# Editing a nanobody against a Flavobacteriales molybdenum transporter

Target sequence (possibly one domain of the protein): MNYKIKSRIWIEGTNGTYLAEGRITLLKEIMITGSISSAAKKMKMSYKKAWEIIDGMNKEAKNPVVIRVSGGKGGGGTQVTDEGIKMIKLFESLNKKCQQYLDKELKKVVF

Starting nanobody: DVQLVESGGGLVQPGGSLRLSCAASESLVRLKTMAWYRQGPGEQRELVAVISLDGVTVYADSVKGRFTISRDNAKNMVYLLMSNLRPEDTAVYYCNRNNRGPWGQGTQVTVSS

Computed backbone of the complex, before any changes:
Amino acid sequence: MNYKIKSRIWIEGTNGTYLAEGRITLLKEIMITGSISSAAKKMKMSYKKAWEIIDGMNKEAKNPVVIRVSGGKGGGGTQVTDEGIKMIKLFESLNKKCQQYLDKELKKVVF
Amino acid sequence: DVQLVESGGGLVQPGGSLRLSCAASESLVRLKTMAWYRQGPGEQRELVAVISLDGVTVYADSVKGRFTISRDNAKNMVYLLMSNLRPEDTAVYYCNRNNRGPWGQGTQVTVSS
Repeated sequence: MNYKIKSRIWIEGTNGTYLAEGRITLLKEIMITGSISSAAKKMKMSYKKAWEIIDGMNKEAKNPVVIRVSGGKGGGGTQVTDEGIKMIKLFESLNKKCQQYLDKELKKVVF
Repeated sequence: DVQLVESGGGLVQPGGSLRLSCAASESLVRLKTMAWYRQGPGEQRELVAVISLDGVTVYADSVKGRFTISRDNAKNMVYLLMSNLRPEDTAVYYCNRNNRGPWGQGTQVTVSS
């Protein structure tokens, strides 16, 4: 049997989507580059769309997941916060458990 | 400003192990999230592993299952235990406070047969 099951999950907040695979990827690219512009370019999305996604996540978050750090003595940029790091892990864990459950159930299916 | 000094690099055979250390000049509790990055010859710097203040870790896919990031807040040390090393892991490794300057000199890891 060569079938595979795929899934997509996302987490809704009070006023819209909070976490989703694409949003987690954007957070990771921001961690790598330190720049929303560079992260957006790597993901082949507009800067405006990337900002809207980040703004939406921050509005749904208990604490900001992304912040601006001003260009003081340590330099400026965009930073994924400790809250953001926790949300990446939380989402990846949930996604993994969901996929494992579906893989297990697929073994029980008779086609 | 915060000074971060990396050490523990060296020449190792494929399949070998190394433990990198990062000494911080300031409290890791104040610095919060810490990370390891690496940069190979002619390549852009890439994220290797992240550890939050509370010990939550995130790894790049290329190193999952082989590398372990840890922190010792009492000693102001961050570690990267690297196992089952491959030639593509050859790079200068840097620790940093969540991709914020300044960067240290890094520590060279070379994996060659």

The site on this molybdenum transporter spans two helical stretches and a strand. One helix supplies the hydrophobic Met31 and Ile32, the other mixes Ile85 and Ile88 with the charged Asp82, Lys86 and Lys89, and the strand carries Gln79 and Val80. The starting nanobody meets the first helix mainly through its framework, the second through CDR1 and CDR2, and the strand through CDR3.

All structures and outcomes here are computed predictions, and none comes from an experiment. Residues are numbered sequentially along each chain, not by an antibody scheme.

## 1. p.Val50Phe

The CDR2 edit p.Val50Phe is computed to be strongly unfavorable, so the starting design stays. Binder Val50 rests against the target's Met31 and Ile85, whereas the mutant cannot be placed reliably on the target. Phenylalanine is also hydrophobic, so the likely problem is fitting its ring between the two helices.

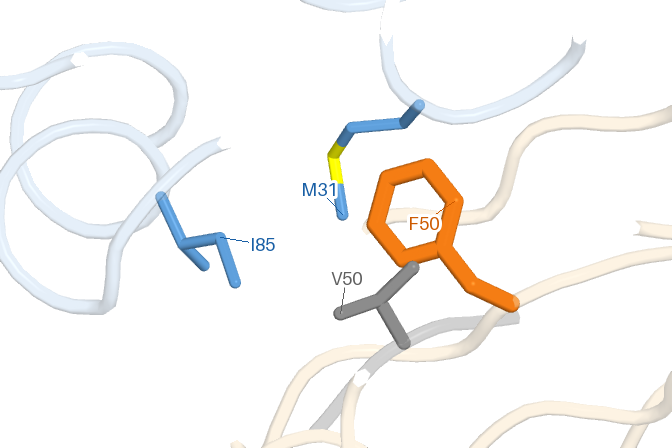
The edit p.Val50Phe beside target Met31 and Ile85, with the old side chain gray, the new one orange and target residues blue. Throughout, dashed lines are the polar contacts of just the one model drawn; some don't hold up in repeat predictions, and the text doesn't count them.

## 2. p.Arg97Ser

With p.Arg97Ser in CDR3, predicted affinity is higher, and this mutant becomes the best design so far. The arginine only grazes target Gln79, and the serine makes no consistent contact, so the contacts do not explain the gain. Removing a long, charged side chain that contributes little may help the loop settle.

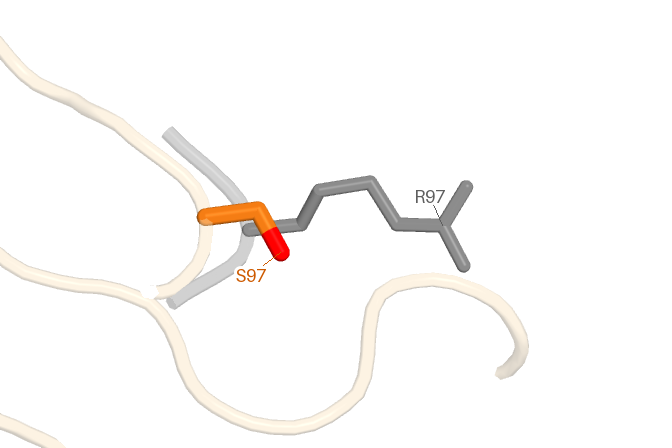
The edit p.Arg97Ser, with no target residue near enough to draw.

## 3. p.Arg100His and p.Gly101Thr

Combining p.Arg100His and p.Gly101Thr in CDR3 leaves predicted affinity about level with the best design so far, and neither edit is kept. Binder Arg100 lies against target Gln79, which histidine only brushes. Binder Gly101 has a marginal contact with target Gly74 that threonine lacks. These contacts seem to matter little, although the two edits could be offsetting each other.

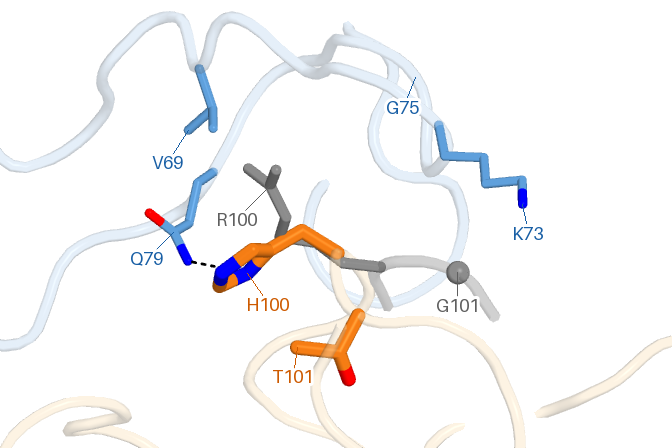
The edits p.Arg100His and p.Gly101Thr with target Val69, Lys73, Gly75 and Gln79.

## 4. p.Ser52Arg

The CDR2 mutant p.Ser52Arg comes out far behind in the prediction and is dropped. Binder Ser52 sits against target Asp82, so arginine might look like a route to a salt bridge, but the mutant has no dependable binding arrangement. Probably the space is too tight for a long side chain, whatever its charge.

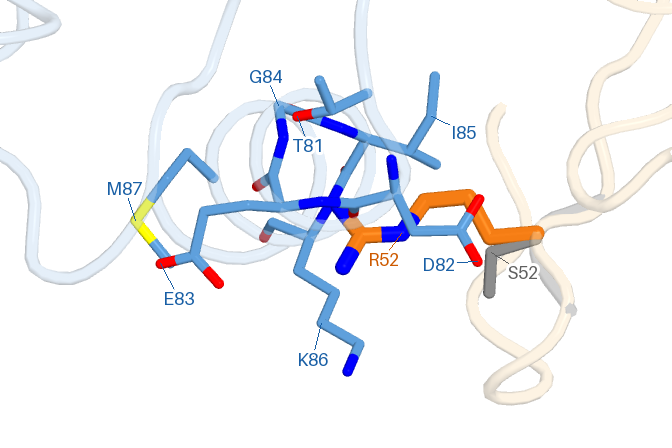
The p.Ser52Arg mutant laid onto the earlier design's pose, with target residues Thr81 through Met87.

## 5. p.Leu53Thr

In CDR2, p.Leu53Thr is computed to be favorable and is carried forward with Ser97. Binder Leu53 hydrogen-bonds to target Asp82 through its backbone alone. Threonine keeps that bond and adds one from its side chain, a hydroxyl being a natural partner for a carboxylate. This plausibly outweighs the packing lost between binder Asp54 and target Lys86.

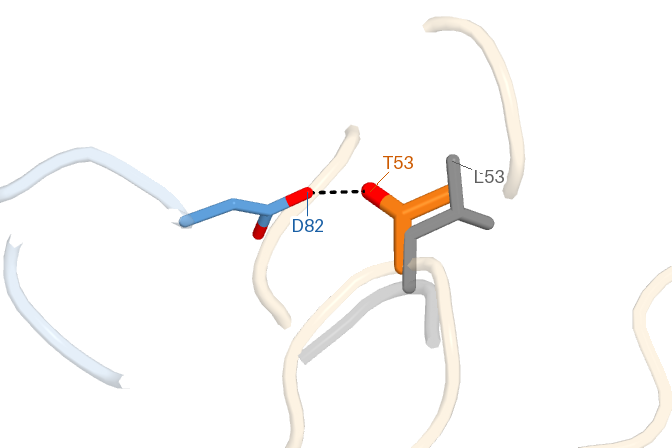
The edit p.Leu53Thr next to target Asp82.

## 6. p.Asn98Gln

Predicted affinity is higher with p.Asn98Gln in CDR3, which joins the best design so far. Asparagine touches target Gln79 and hydrogen-bonds to the backbone of Val80. Glutamine, one methylene longer, preserves both interactions and also fits against target Met31 and Val80.

Elsewhere, binder Tyr37 gains contact with target Ile32 and binder Val56 with target Ile85, while binder Asn99 loses a hydrogen bond to the Ile32 backbone. The added hydrophobic contact is the likeliest source of the gain.

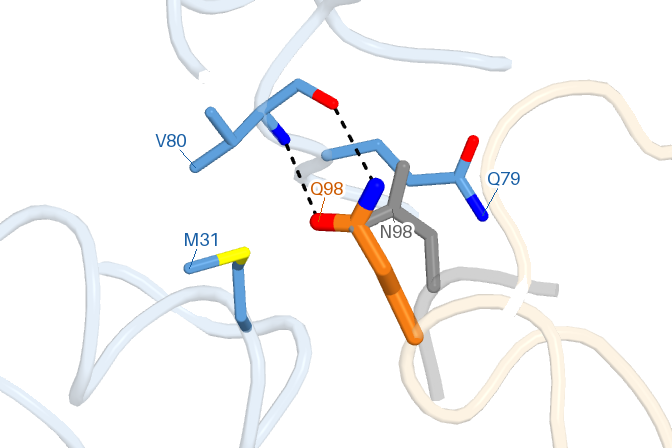
The edit p.Asn98Gln among target Met31, Gln79 and Val80.

## 7. p.Val50Gln and p.Arg100Trp

Together, p.Val50Gln and p.Arg100Trp give much lower predicted affinity, and both are discarded. Beforehand, binder Val50 touches target Met31 and Ile85, and binder Arg100 touches target Val69 and Gln79. The mutant yields no trustworthy complex to compare. A polar amide in a hydrophobic spot is a reasonable suspect, given the earlier sensitivity of position 50, but the tryptophan may share the blame.

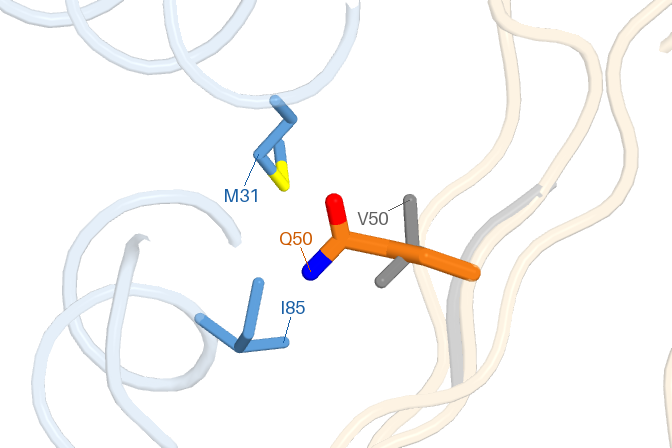
The edit p.Val50Gln laid onto the earlier design's pose, near target Met31 and Ile85.

## 8. p.Thr33His

The CDR1 edit p.Thr33His comes out behind in the prediction and is not kept. Binder Thr33 hydrogen-bonds to target Asp82 and leans on Ile85. Histidine retains the Ile85 contact but bonds to the target's Val80 backbone instead.

Binder Leu47 also loses contact with target Met31, binder Val56 with target Ile85, and the binder's Ser97 backbone no longer bonds to target Gln79. These scattered losses suggest that the ring shifts how the nanobody sits.

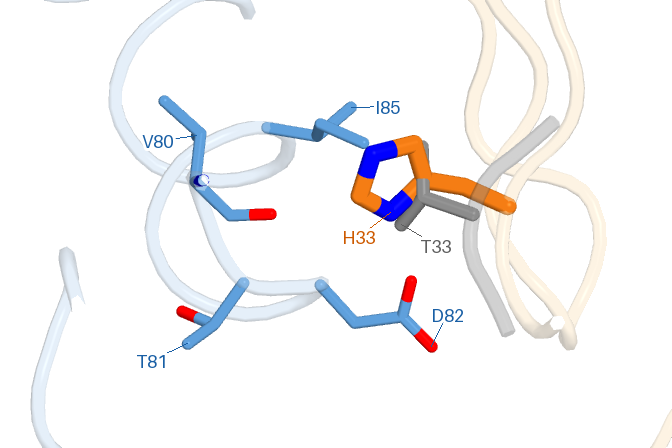
The edit p.Thr33His with target Val80, Thr81, Asp82 and Ile85.

## 9. p.Thr33Pro and p.Gly101Leu

A mutant carrying p.Thr33Pro and p.Gly101Leu comes out ahead in the prediction, and both edits are carried forward. Proline gives up the hydrogen bond to target Asp82 and nestles against Gln79 as well as Ile85. Binder position 101 has no lasting target contact as either glycine or leucine.

The binder's Val56 contact with target Ile85 and its Ser97 backbone bond to target Gln79 disappear here too, so neither looks essential. Proline may offer a compact fit and a stiffer loop, but an indirect effect of the leucine cannot be separated out.

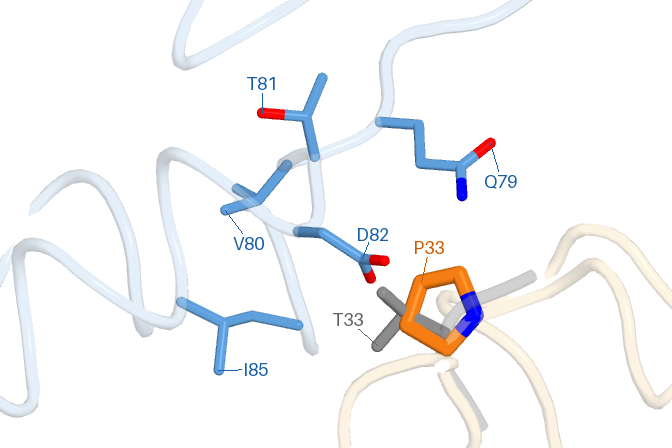
The edit p.Thr33Pro beside target Gln79, Val80, Thr81, Asp82 and Ile85.

## 10. p.Pro33Glu

Predicted affinity is far lower with p.Pro33Glu, so proline stays. Glutamate still touches target Gln79 and Ile85 and even adds a hydrogen bond to Gln79. However, it brings a negative charge close to target Asp82, and binder Thr53 loses its packing against that residue. Repulsion probably costs more than the new bond returns.

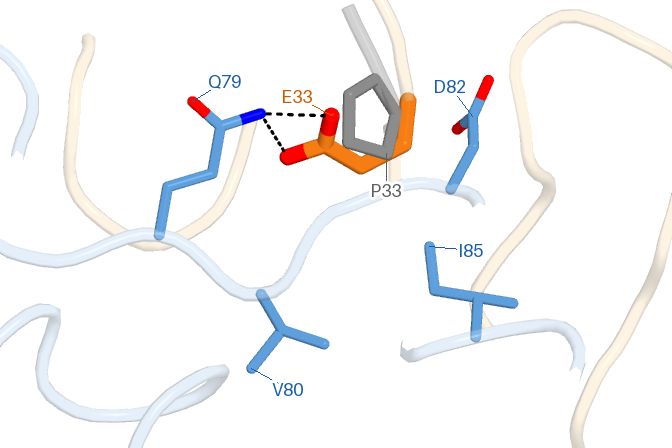
The edit p.Pro33Glu with target Gln79, Val80, Asp82 and Ile85.

## 11. p.Thr57Glu

The CDR2 edit p.Thr57Glu is computed to be roughly neutral and is left out. Binder Thr57 hydrogen-bonds to target Lys89 through both backbone and side chain. Glutamate keeps only the backbone bond, and no salt bridge appears despite the opposite charges. Binder Val56 regains contact with target Ile85, which may offset any small loss.

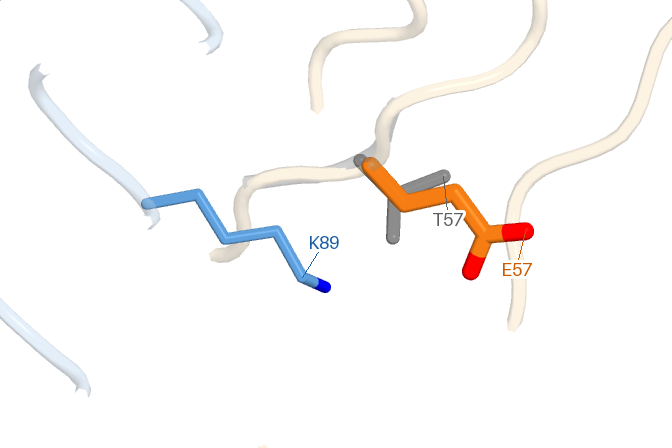
The edit p.Thr57Glu next to target Lys89.

## 12. p.Ser52Val and p.Thr57Gln

Pairing p.Ser52Val with p.Thr57Gln is computed to be unfavorable, and the best design so far stands. Valine touches target Asp82 and Ile85, as serine does by this stage, while glutamine keeps only the backbone bond to target Lys89.

Nearby, binder Val58 gains contact with Ile85, binder Thr53 loses its packing against Asp82, and binder Asp54 is no longer close to that like charge. Valine may be nudging the loop away from Asp82, though neither edit is tested alone.

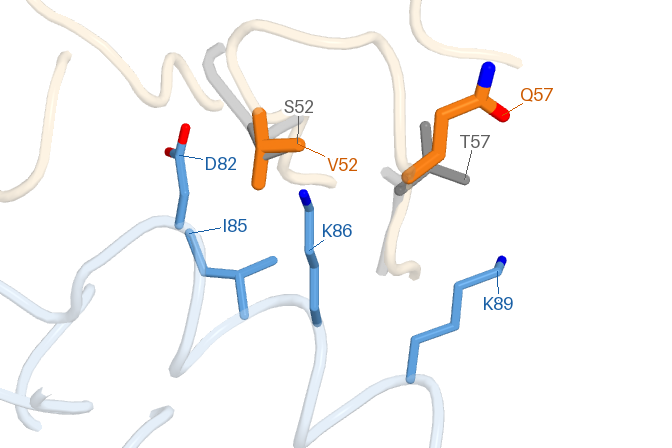
The edits p.Ser52Val and p.Thr57Gln with target Asp82, Ile85, Lys86 and Lys89.

## 13. p.Gln98Phe

With p.Gln98Phe, predicted affinity is essentially unchanged, and glutamine is retained. The ring keeps contact with target Met31 and Val80 and reaches Ile85, but gives up the Gln79 contact and the hydrogen bond to the Val80 backbone. This looks like an even trade of polar for hydrophobic interactions. Both residues reach Met31, which the original asparagine does not.

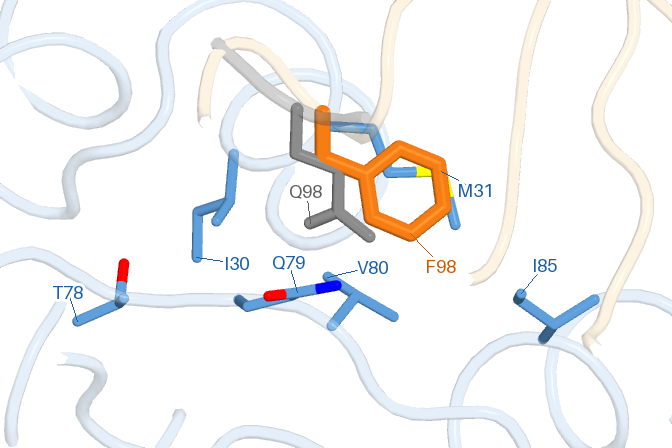
The edit p.Gln98Phe among target Ile30, Met31, Thr78, Gln79, Val80 and Ile85.

## 14. p.Thr57Asn

The p.Thr57Asn mutant comes out about even in the prediction, so threonine stays. Asparagine reproduces both the backbone and side-chain hydrogen bonds to target Lys89. Since glutamate does as well with only the backbone bond, the side chain at binder position 57 seems to be of secondary importance.

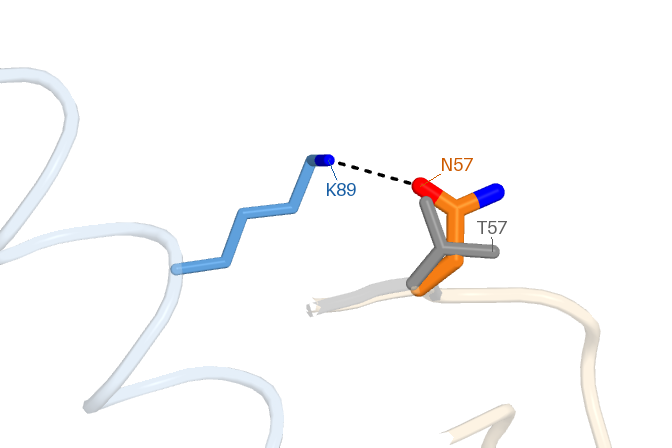
The edit p.Thr57Asn next to target Lys89.

## 15. p.Ser52Tyr

The edit p.Ser52Tyr is computed to be highly unfavorable and is rejected. Serine tucks against target Asp82 and Ile85, while the tyrosine mutant has no reliable placement. Crowding would fit everything tried at this position: arginine and tyrosine cost a great deal, and the mutant containing the smaller valine costs less.

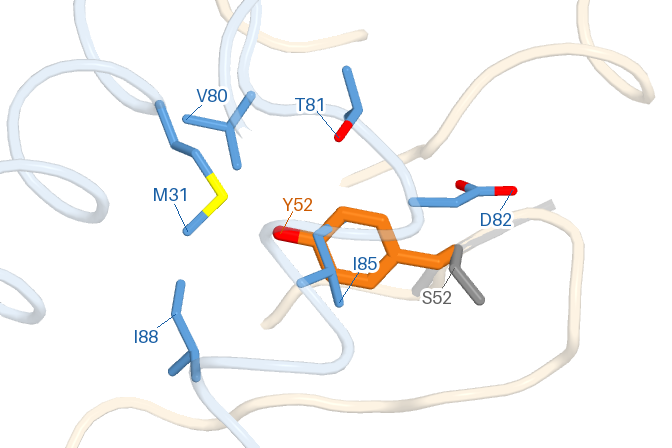
The p.Ser52Tyr mutant laid onto the earlier design's pose, with target Met31, Val80, Thr81, Asp82, Ile85 and Ile88.

## 16. p.Thr53Glu

With p.Thr53Glu, the mutant falls far behind in the prediction, and threonine is kept. Binder Thr53 fits against target Asp82 and hydrogen-bonds to it through backbone and side chain. Glutamate loses all of this and places its own carboxylate near the aspartate. Lost bonds and charge repulsion probably both contribute.

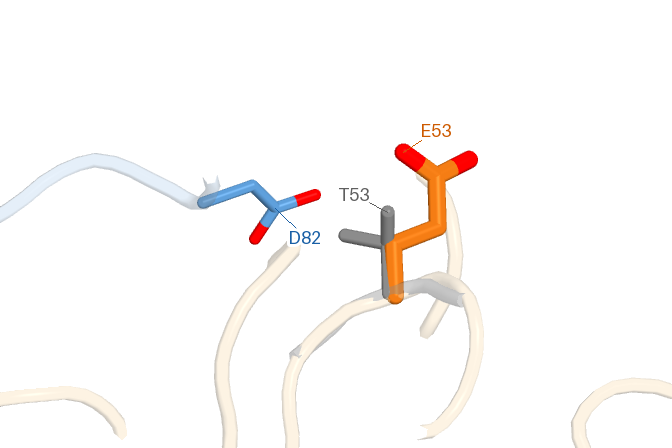
The edit p.Thr53Glu next to target Asp82.

## The resulting design and what the target wants

The best design overall: DVQLVESGGGLVQPGGSLRLSCAASESLVRLKPMAWYRQGPGEQRELVAVISTDGVTVYADSVKGRFTISRDNAKNMVYLLMSNLRPEDTAVYYCNSQNRLPWGQGTQVTVSS

It carries p.Thr33Pro, p.Leu53Thr, p.Arg97Ser, p.Asn98Gln and p.Gly101Leu, and its predicted affinity is far higher than that of the starting nanobody.

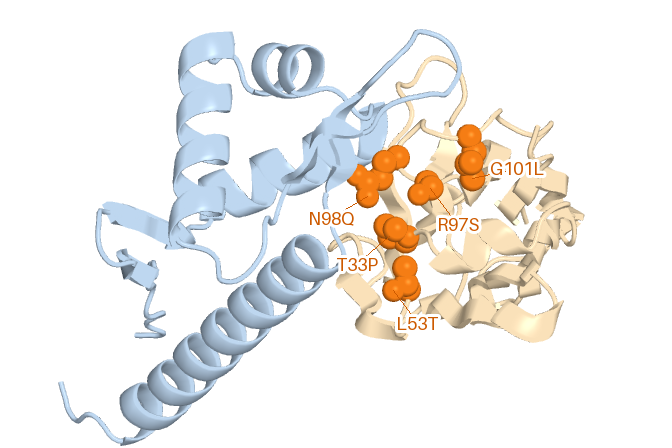
The whole final complex, with the target pale blue, the binder pale orange and side chains that differ from the start as orange spheres.

Around target Asp82, the predictions favor compact, uncharged binder residues: serine at 52, a hydrogen-bonding threonine at 53, and proline at 33, whose gain is seen only together with Leu101. The design also retains Asp54 near Asp82, but no mutant tests that position.

Over the target's Met31, Ile32 and Ile85, they favor close hydrophobic fit, with valine at binder position 50 alongside the unedited framework residues Tyr37 and Leu47. Binder position 98 does best with a side chain that reaches Met31 and Val80, either glutamine or phenylalanine. Serine is preferred to arginine at 97, while position 57 holds target Lys89 through its backbone and accepts threonine, asparagine or glutamate.

The predictions argue against bulky residues at binder positions 50 and 52, histidine at 33, and glutamate at 33 or 53, where its charge lands beside target Asp82.